# A helical minibinder against a DUF951 protein

The target is a DUF951 domain-containing protein from the Terrabacteria group, and the sequence used here may represent one domain of it. The binding site combines strands carrying hydrophobic and charged side chains, a neighbouring loop, and a helical stretch bearing lysine and arginine.

Target sequence: MRTVQVHLDDRVEMRKPHPCGGRTWRIVRVGADIGMVCETCGRRVLIPRDVFNKRVKRVLPSQDETATGGVS

The binder is a 79-residue helical minibinder that faces the site mainly with its third helix.

Starting sequence: SNNPSLSDYNRMLRRLARRYLRRGLSRDEVVRRADRRMRRRFARRQPEAADTFYLMADYAVDDVVDDLARERGEPPINQ

Modelled complex:
């Protein structure tokens, strides 16, 4: 029973890349299913939480990991 | 359980994939058939999920391939 917590605008790395070659996704929906946009090609997918939990490699640091909300 | 969800659809995909793979259909054929079935059933309900059907089928087939390999005593492809 492994659960990965995510919030809107989180970035995640998936274990298997998108066919376009992209490895990271931005979370755009959190609910019974997880909505994600590929950061390389912009394609949008909606997958069940169980599928997401099994396939996510890690949640990347928040969108503020460098400068955006934390200021430069 | 409530109304059907993408989790319910994922279970259906895994059942289909298991059946087709045991009949000797190739991985790619199973993914294509599962993708088409998802699109036919759900395209109107989830138009923003255009790529979802393929990825869910692809993921489900990988899971089932690993399950079947384990049942045969073979190493899984997806660890």
């Amino acid at each position: 029973m492994r659960t990965v917590q995510v919030h809107l605008d989180d970035r995640v790395e998936m274990r298997k890349p998108h066919p376009c070659g992209g490895r990271t996704w931005r979370i755009v929906r959190v609910g019974a299913d997880i909505g994600m946009v590929c950061e390389t090609c912009g394609r949008r997918v909606l997958i069940p939480r169980d599928v997401f939990n099994k396939r996510v490699k890690r949640v990347l640091p928040s969108q503020d990991e460098t400068a955006t909300g934390g200021v430069s | 359980s409530n109304n059907p969800s993408l989790s319910d659809y994922n279970r259906m995909l895994r059942r289909l994939a298991r059946r087709y793979l045991r009949r000797g259909l190739s991985r790619d054929e199973v993914v294509r058939r599962a993708d088409r079935r998802m699109r036919r059933r759900f395209a109107r309900r989830q138009p923003e999920a255009a790529d979802t059907f393929y990825l869910m089928a692809d993921y489900a087939v990988d899971d089932v391939v690993d399950d079947l390999a384990r049942e045969r005593g073979e190493p899984p492809i997806n660890q």

Nothing here is measured: the complexes are predicted structures, and each effect on binding is judged from a computed assessment of the interface. Every design is made from, and compared with, the best one so far, which we call the template.

## Helices 1 and 3 against the target's strands

The first design carries p.Leu6Ala, in binder helix 1, where the leucine rests against target Asp33, Leu46 and Pro48. The substitution is predicted to improve binding, and this design becomes the template. Ala6 keeps those neighbours, adds target Ile47 and makes a backbone hydrogen bond to Asp33, while binder Met56 also reaches Ile47. The smaller side chain probably lets the helix settle closer to the strands, bringing its main chain within hydrogen-bonding distance.

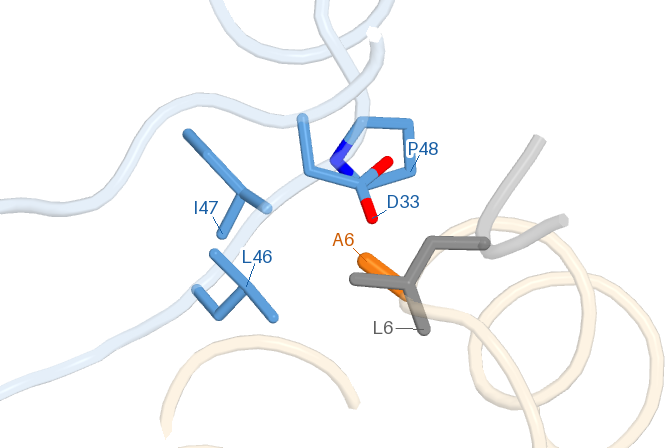
The p.Leu6Ala site, with the old side chain in gray, the new one in orange, and target Asp33, Leu46, Ile47 and Pro48 in blue. Only one of the repeated predictions is pictured each time, with dashes for its possible hydrogen bonds; the discussion ignores those that don't recur across predictions.

In helix 3, p.Leu55Met replaces a leucine that lies on target Trp25 and Val45. Predicted binding is essentially unchanged, so the template keeps its leucine. Methionine touches the same residues, which suggests that in this setting one medium-sized hydrophobic side chain covers the patch about as well as the other.

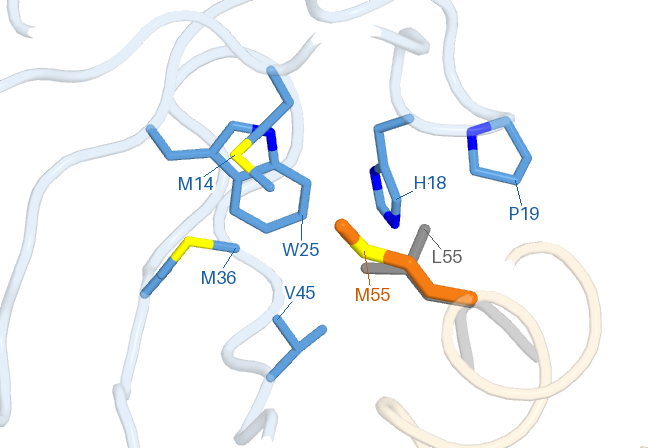
The p.Leu55Met substitution among target Met14, His18, Pro19, Trp25, Met36 and Val45.

About a turn earlier, p.Thr52Ser removes a methyl group from a threonine that contacts target Val45 and hydrogen-bonds to the backbone of target Leu46. This is expected to help, and the serine is carried forward. Ser52 preserves both interactions, while binder Met56 loses its contact with target Pro48, so the contacts offer no clear reason for the gain. Possibly an unbranched side chain fits more easily against the strand while still supplying a hydroxyl.

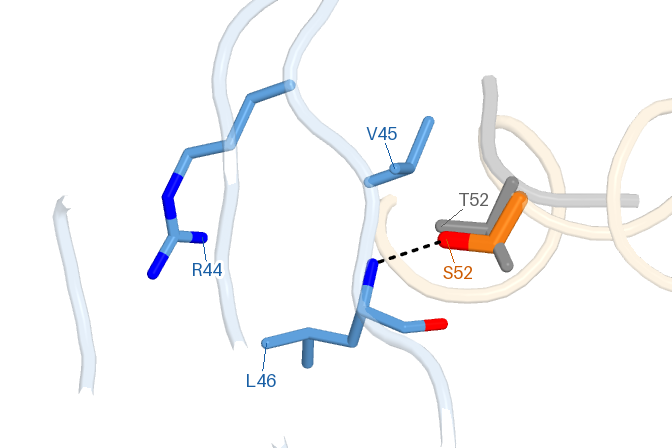
The p.Thr52Ser substitution beside target Arg44, Val45 and Leu46.

## The acidic stretch of helix 3

Binder Asp62 forms a salt bridge with Lys16 in the target's loop, and p.Asp62Phe puts an aromatic ring in its place. The change is predicted to impair binding severely and is not kept. The modelled arrangement is too uncertain to assign contacts to Phe62. A likely cause is that the lysine loses a charge partner while a bulky nonpolar group enters polar surroundings, although this design cannot separate those effects.

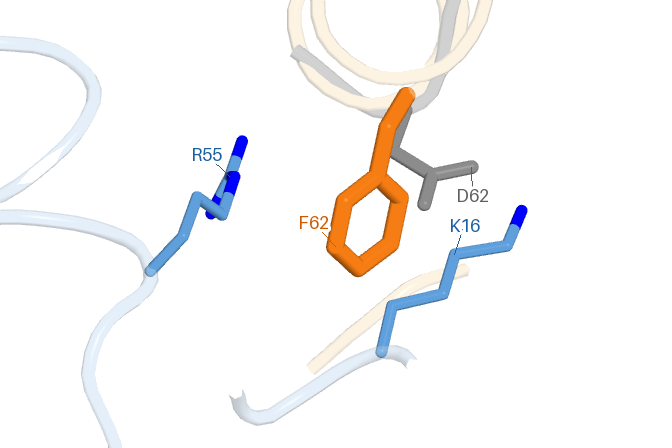
The p.Asp62Phe substitution with target Lys16 and Arg55.

Farther along, p.Asp67Glu lengthens an acidic side chain that has no consistent partner on the target. It is expected to make little difference to binding, and the template stands. Glu67 also stays clear of the target, and binder Tyr59 gives up a contact with target Met14 at no apparent cost. Keeping the same charge outside the interface presumably changes little that matters.

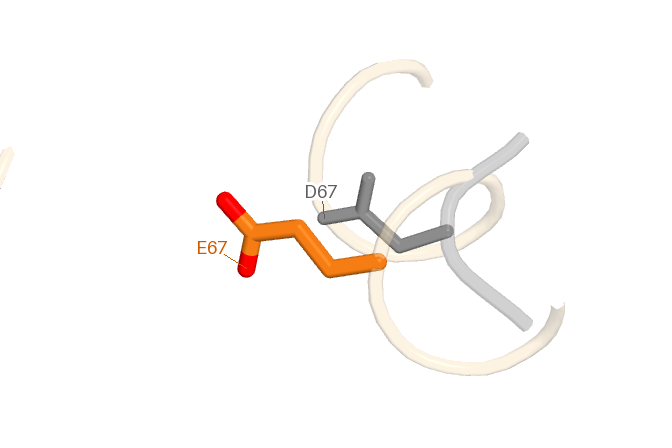
The p.Asp67Glu substitution, with no target residue near enough to be drawn.

## The patch around target Trp25

The next design returns to p.Leu55Met, now in the template containing Ser52, where Leu55 contacts only target Trp25. Here the substitution is predicted to improve binding, and Met55 joins the template. It spans target His18, Trp25 and Val45, although binder Asp58 stops packing against target Lys16.

The only sequence difference from the earlier methionine design is serine for threonine at binder position 52. With serine there, leucine no longer reaches Val45, and the longer, more flexible methionine may be making up the distance. The value of a substitution can thus depend on its neighbour one helical turn away.

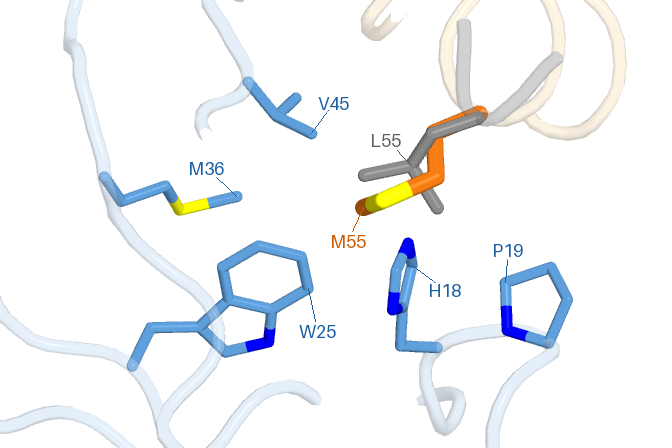
The p.Leu55Met substitution with target His18, Pro19, Trp25, Met36 and Val45.

## Facing the target's basic helix

With p.Asp63Glu, an extra methylene goes into a binder aspartate that forms salt bridges with target Lys54 and Arg55. The substitution is expected to hurt, so Asp63 stays. Glu63 only grazes target Val51, Lys54 and Arg55. Since the charge is conserved, geometry is the likely problem: the longer side chain seems unable to hold its carboxylate where the basic groups can use it.

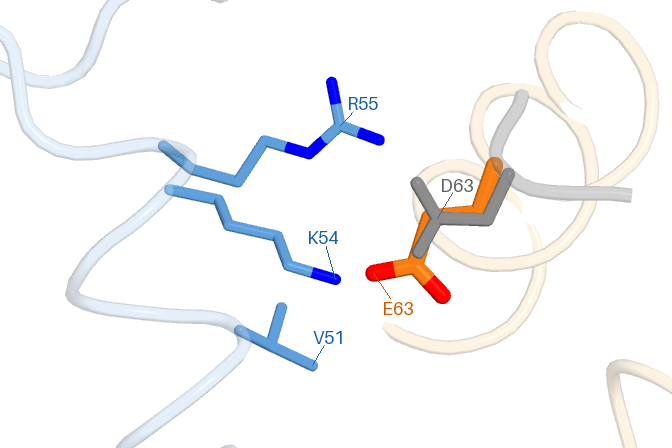
The p.Asp63Glu substitution opposite target Val51, Lys54 and Arg55.

At the same position, p.Asp63Trp exchanges the aspartate paired with target Lys54 and Arg55 for a large indole. This is predicted to impair binding, and the template is unchanged. Tryptophan can in principle stack against a cationic side chain, but here it makes only glancing contact with those residues, apparently too little to replace the salt bridges.

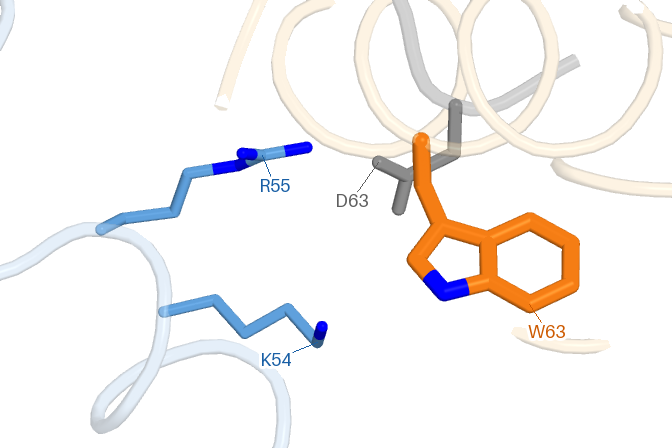
The p.Asp63Trp substitution with target Lys54 and Arg55.

## The margins of the interface

The substitution p.Val65Glu introduces a charge at a helix 3 position where valine makes no lasting contact with the target. It is expected to help and is taken into the template. Glu65 does not engage the target either, though binder Asp58 regains its packing against target Lys16. No direct contact explains the result. Glutamate favors a helix more than valine does, and extra negative charge may suit a basic site at long range, but both ideas are conjecture.

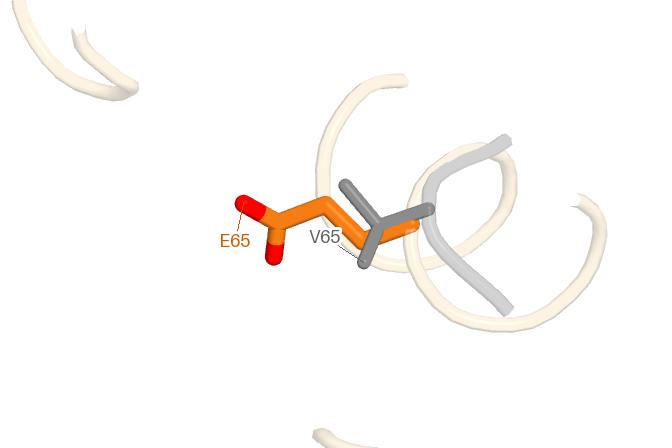
The p.Val65Glu substitution, with no target residue within drawing range.

In the loop before helix 1, p.Ser5Lys replaces a serine that has no regular contact with the target. The predicted effect on binding is neutral, and Ser5 is retained. The lysine brushes target Asp33, and the packing of binder Asp58 on target Lys16 drops out. A flexible side chain on a loop may be too mobile to gain much from an opposite charge nearby.

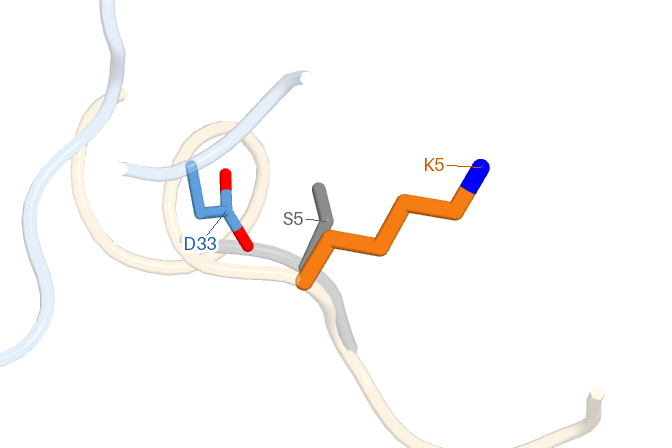
The p.Ser5Lys substitution near target Asp33.

## The middle of helix 3

In the current template, binder Met55 lies against target Trp25 and Val45, and p.Met55Thr makes it short, branched and more polar. The design is predicted to bind less well and is set aside. Thr55 holds on to Val45 but loses Trp25. Elsewhere, binder Asp51 and Asp58 no longer pack against target Arg43 and Lys16, respectively, and binder Arg39 approaches the like-charged Arg43. Leucine and methionine both reach the tryptophan, so threonine probably lacks the nonpolar length this position needs.

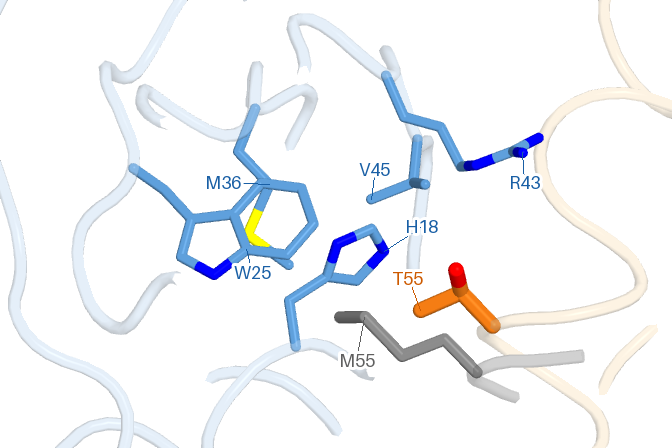
The p.Met55Thr substitution among target His18, Trp25, Met36, Arg43 and Val45.

One turn on, p.Tyr59Leu replaces a tyrosine that leans on target Val51 and Arg55 and makes a backbone hydrogen bond to that arginine. It is expected to hurt, and the tyrosine remains. Leu59 still touches Val51 and Arg55 and adds target Ile47, but the hydrogen bond disappears, as does the packing of binder Asp58 on target Lys16. The flat ring may help position the arginine in a way that extra aliphatic contact cannot.

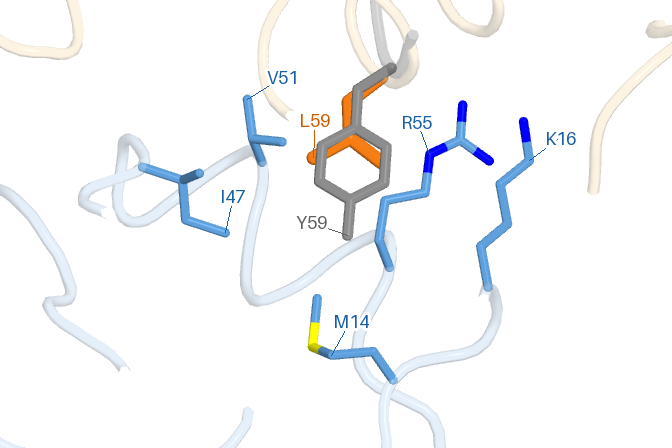
The p.Tyr59Leu substitution with target Met14, Lys16, Ile47, Val51 and Arg55.

## Around target Lys16

With p.Asp62Gln, the binder aspartate that pairs with target Lys16 becomes a slightly longer, neutral amide. The substitution is predicted to impair binding and is dropped. Gln62 makes only marginal contact with target Lys16 and Arg55. Both glutamine and phenylalanine remove the charge, which points to the salt bridge as the useful feature, and glutamine's polarity may be why it costs less.

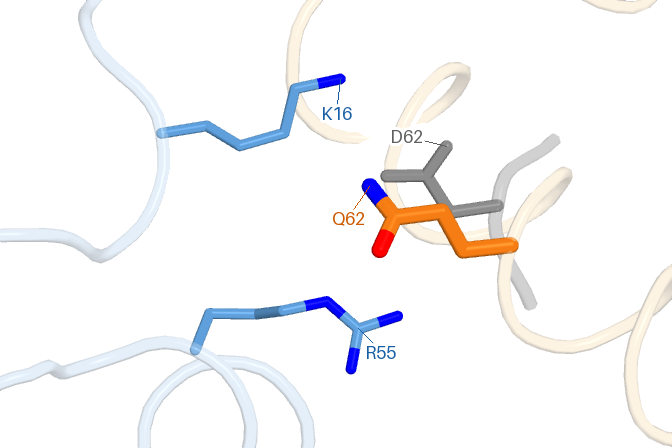
The p.Asp62Gln substitution beside target Lys16 and Arg55.

In binder helix 2, p.Arg27Met removes a positive charge that sits close to the positive charge of target Lys16. This is expected to hurt, so the template keeps Arg27. Met27 has no persistent target contact, and binder Asp62 gains a salt bridge to target Arg55. These changes do not account for the outcome, since both look harmless or favorable. The arginine might help organize the binder's own acidic side chains, but that is a guess.

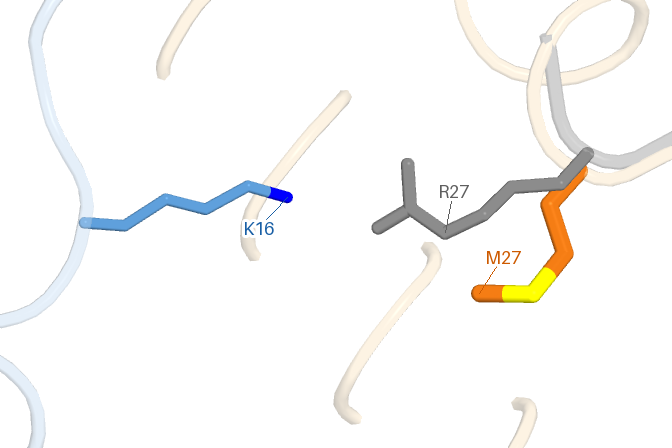
The p.Arg27Met substitution near target Lys16.

## Helix 3 at and beside the basic patch

The substitution p.Asp63Leu puts a nonpolar side chain of similar shape in place of the aspartate that bridges target Lys54 and Arg55. It is predicted to impair binding greatly and is not adopted. Leu63 settles on target Val51, and the salt bridges are gone. Binder Tyr59 picks up target Ile47 but loses its backbone hydrogen bond to Arg55, which now pairs with binder Asp62. Binder Arg14 comes close to the like-charged Lys54, and binder Asp58 stops packing on target Lys16. Removing this carboxylate seems to disturb the surrounding polar network, and the new contacts do not compensate.

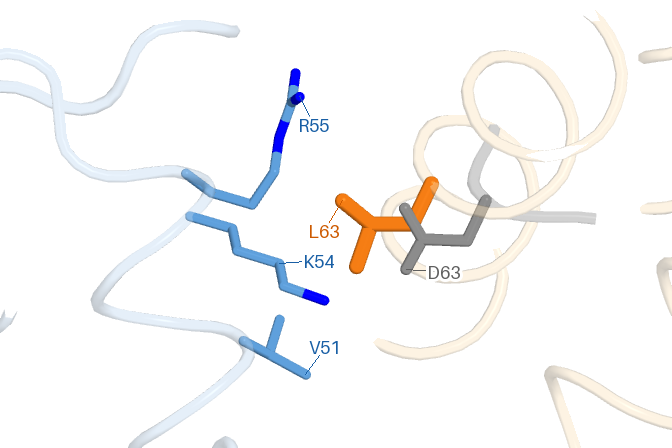
The p.Asp63Leu substitution facing target Val51, Lys54 and Arg55.

Next door, p.Val64Ala trims a binder valine with no sustained target contact. The change is expected to hurt, and Val64 is kept. Alanine is likewise out of contact, yet binder Asp51 and Asp58 lose their packing against target Arg43 and Lys16, respectively. The effect is presumably indirect, perhaps because the valine helps support helix 3 within the binder's fold.

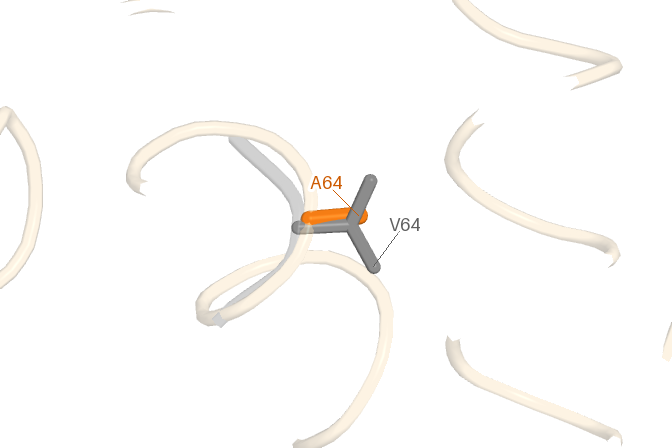
The p.Val64Ala substitution, with no target residue close enough to show.

## The interface as a whole

The best design is p.Leu6Ala/p.Thr52Ser/p.Leu55Met/p.Val65Glu. It is predicted to bind far better than the starting sequence, and its interface is modelled with confidence.

Final sequence: SNNPSASDYNRMLRRLARRYLRRGLSRDEVVRRADRRMRRRFARRQPEAADSFYMMADYAVDDVEDDLARERGEPPINQ

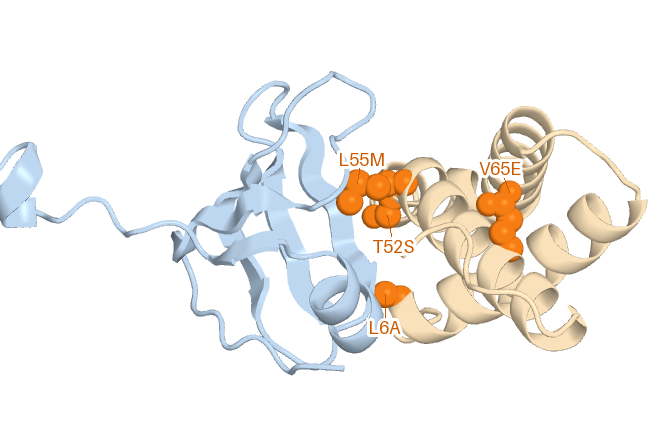
The whole final complex, with the target in pale blue, the binder in pale orange, and the side chains that differ from the start as orange spheres.

Against the target's strands, the predictions favor small binder side chains: alanine at position 6, beside target Asp33 and Leu46 to Pro48, and serine at 52, hydrogen-bonded to the Leu46 backbone. Position 55 needs a hydrophobic side chain long enough to reach target Trp25, with methionine preferred once Ser52 is present. At 59, tyrosine is favored over leucine against target Val51 and Arg55.

Around this nonpolar centre, the predictions favor acidic partners for the target's basic residues. Binder Asp62 pairs with target Lys16, and binder Asp63 with target Lys54 and Arg55, where even glutamate falls short. Binder Asp51 and Asp58 add modelled salt bridges to target Arg43 and Lys16, though neither is varied here. Away from direct contact, glutamate is preferred to valine at 65.

The changes to avoid, on these predictions, are neutralizing binder Asp62, lengthening or neutralizing Asp63, placing a short polar residue at 55, and giving up the ring at 59. Binder Arg27 and Val64 are also best kept, even though their contacts give no obvious reason to keep them.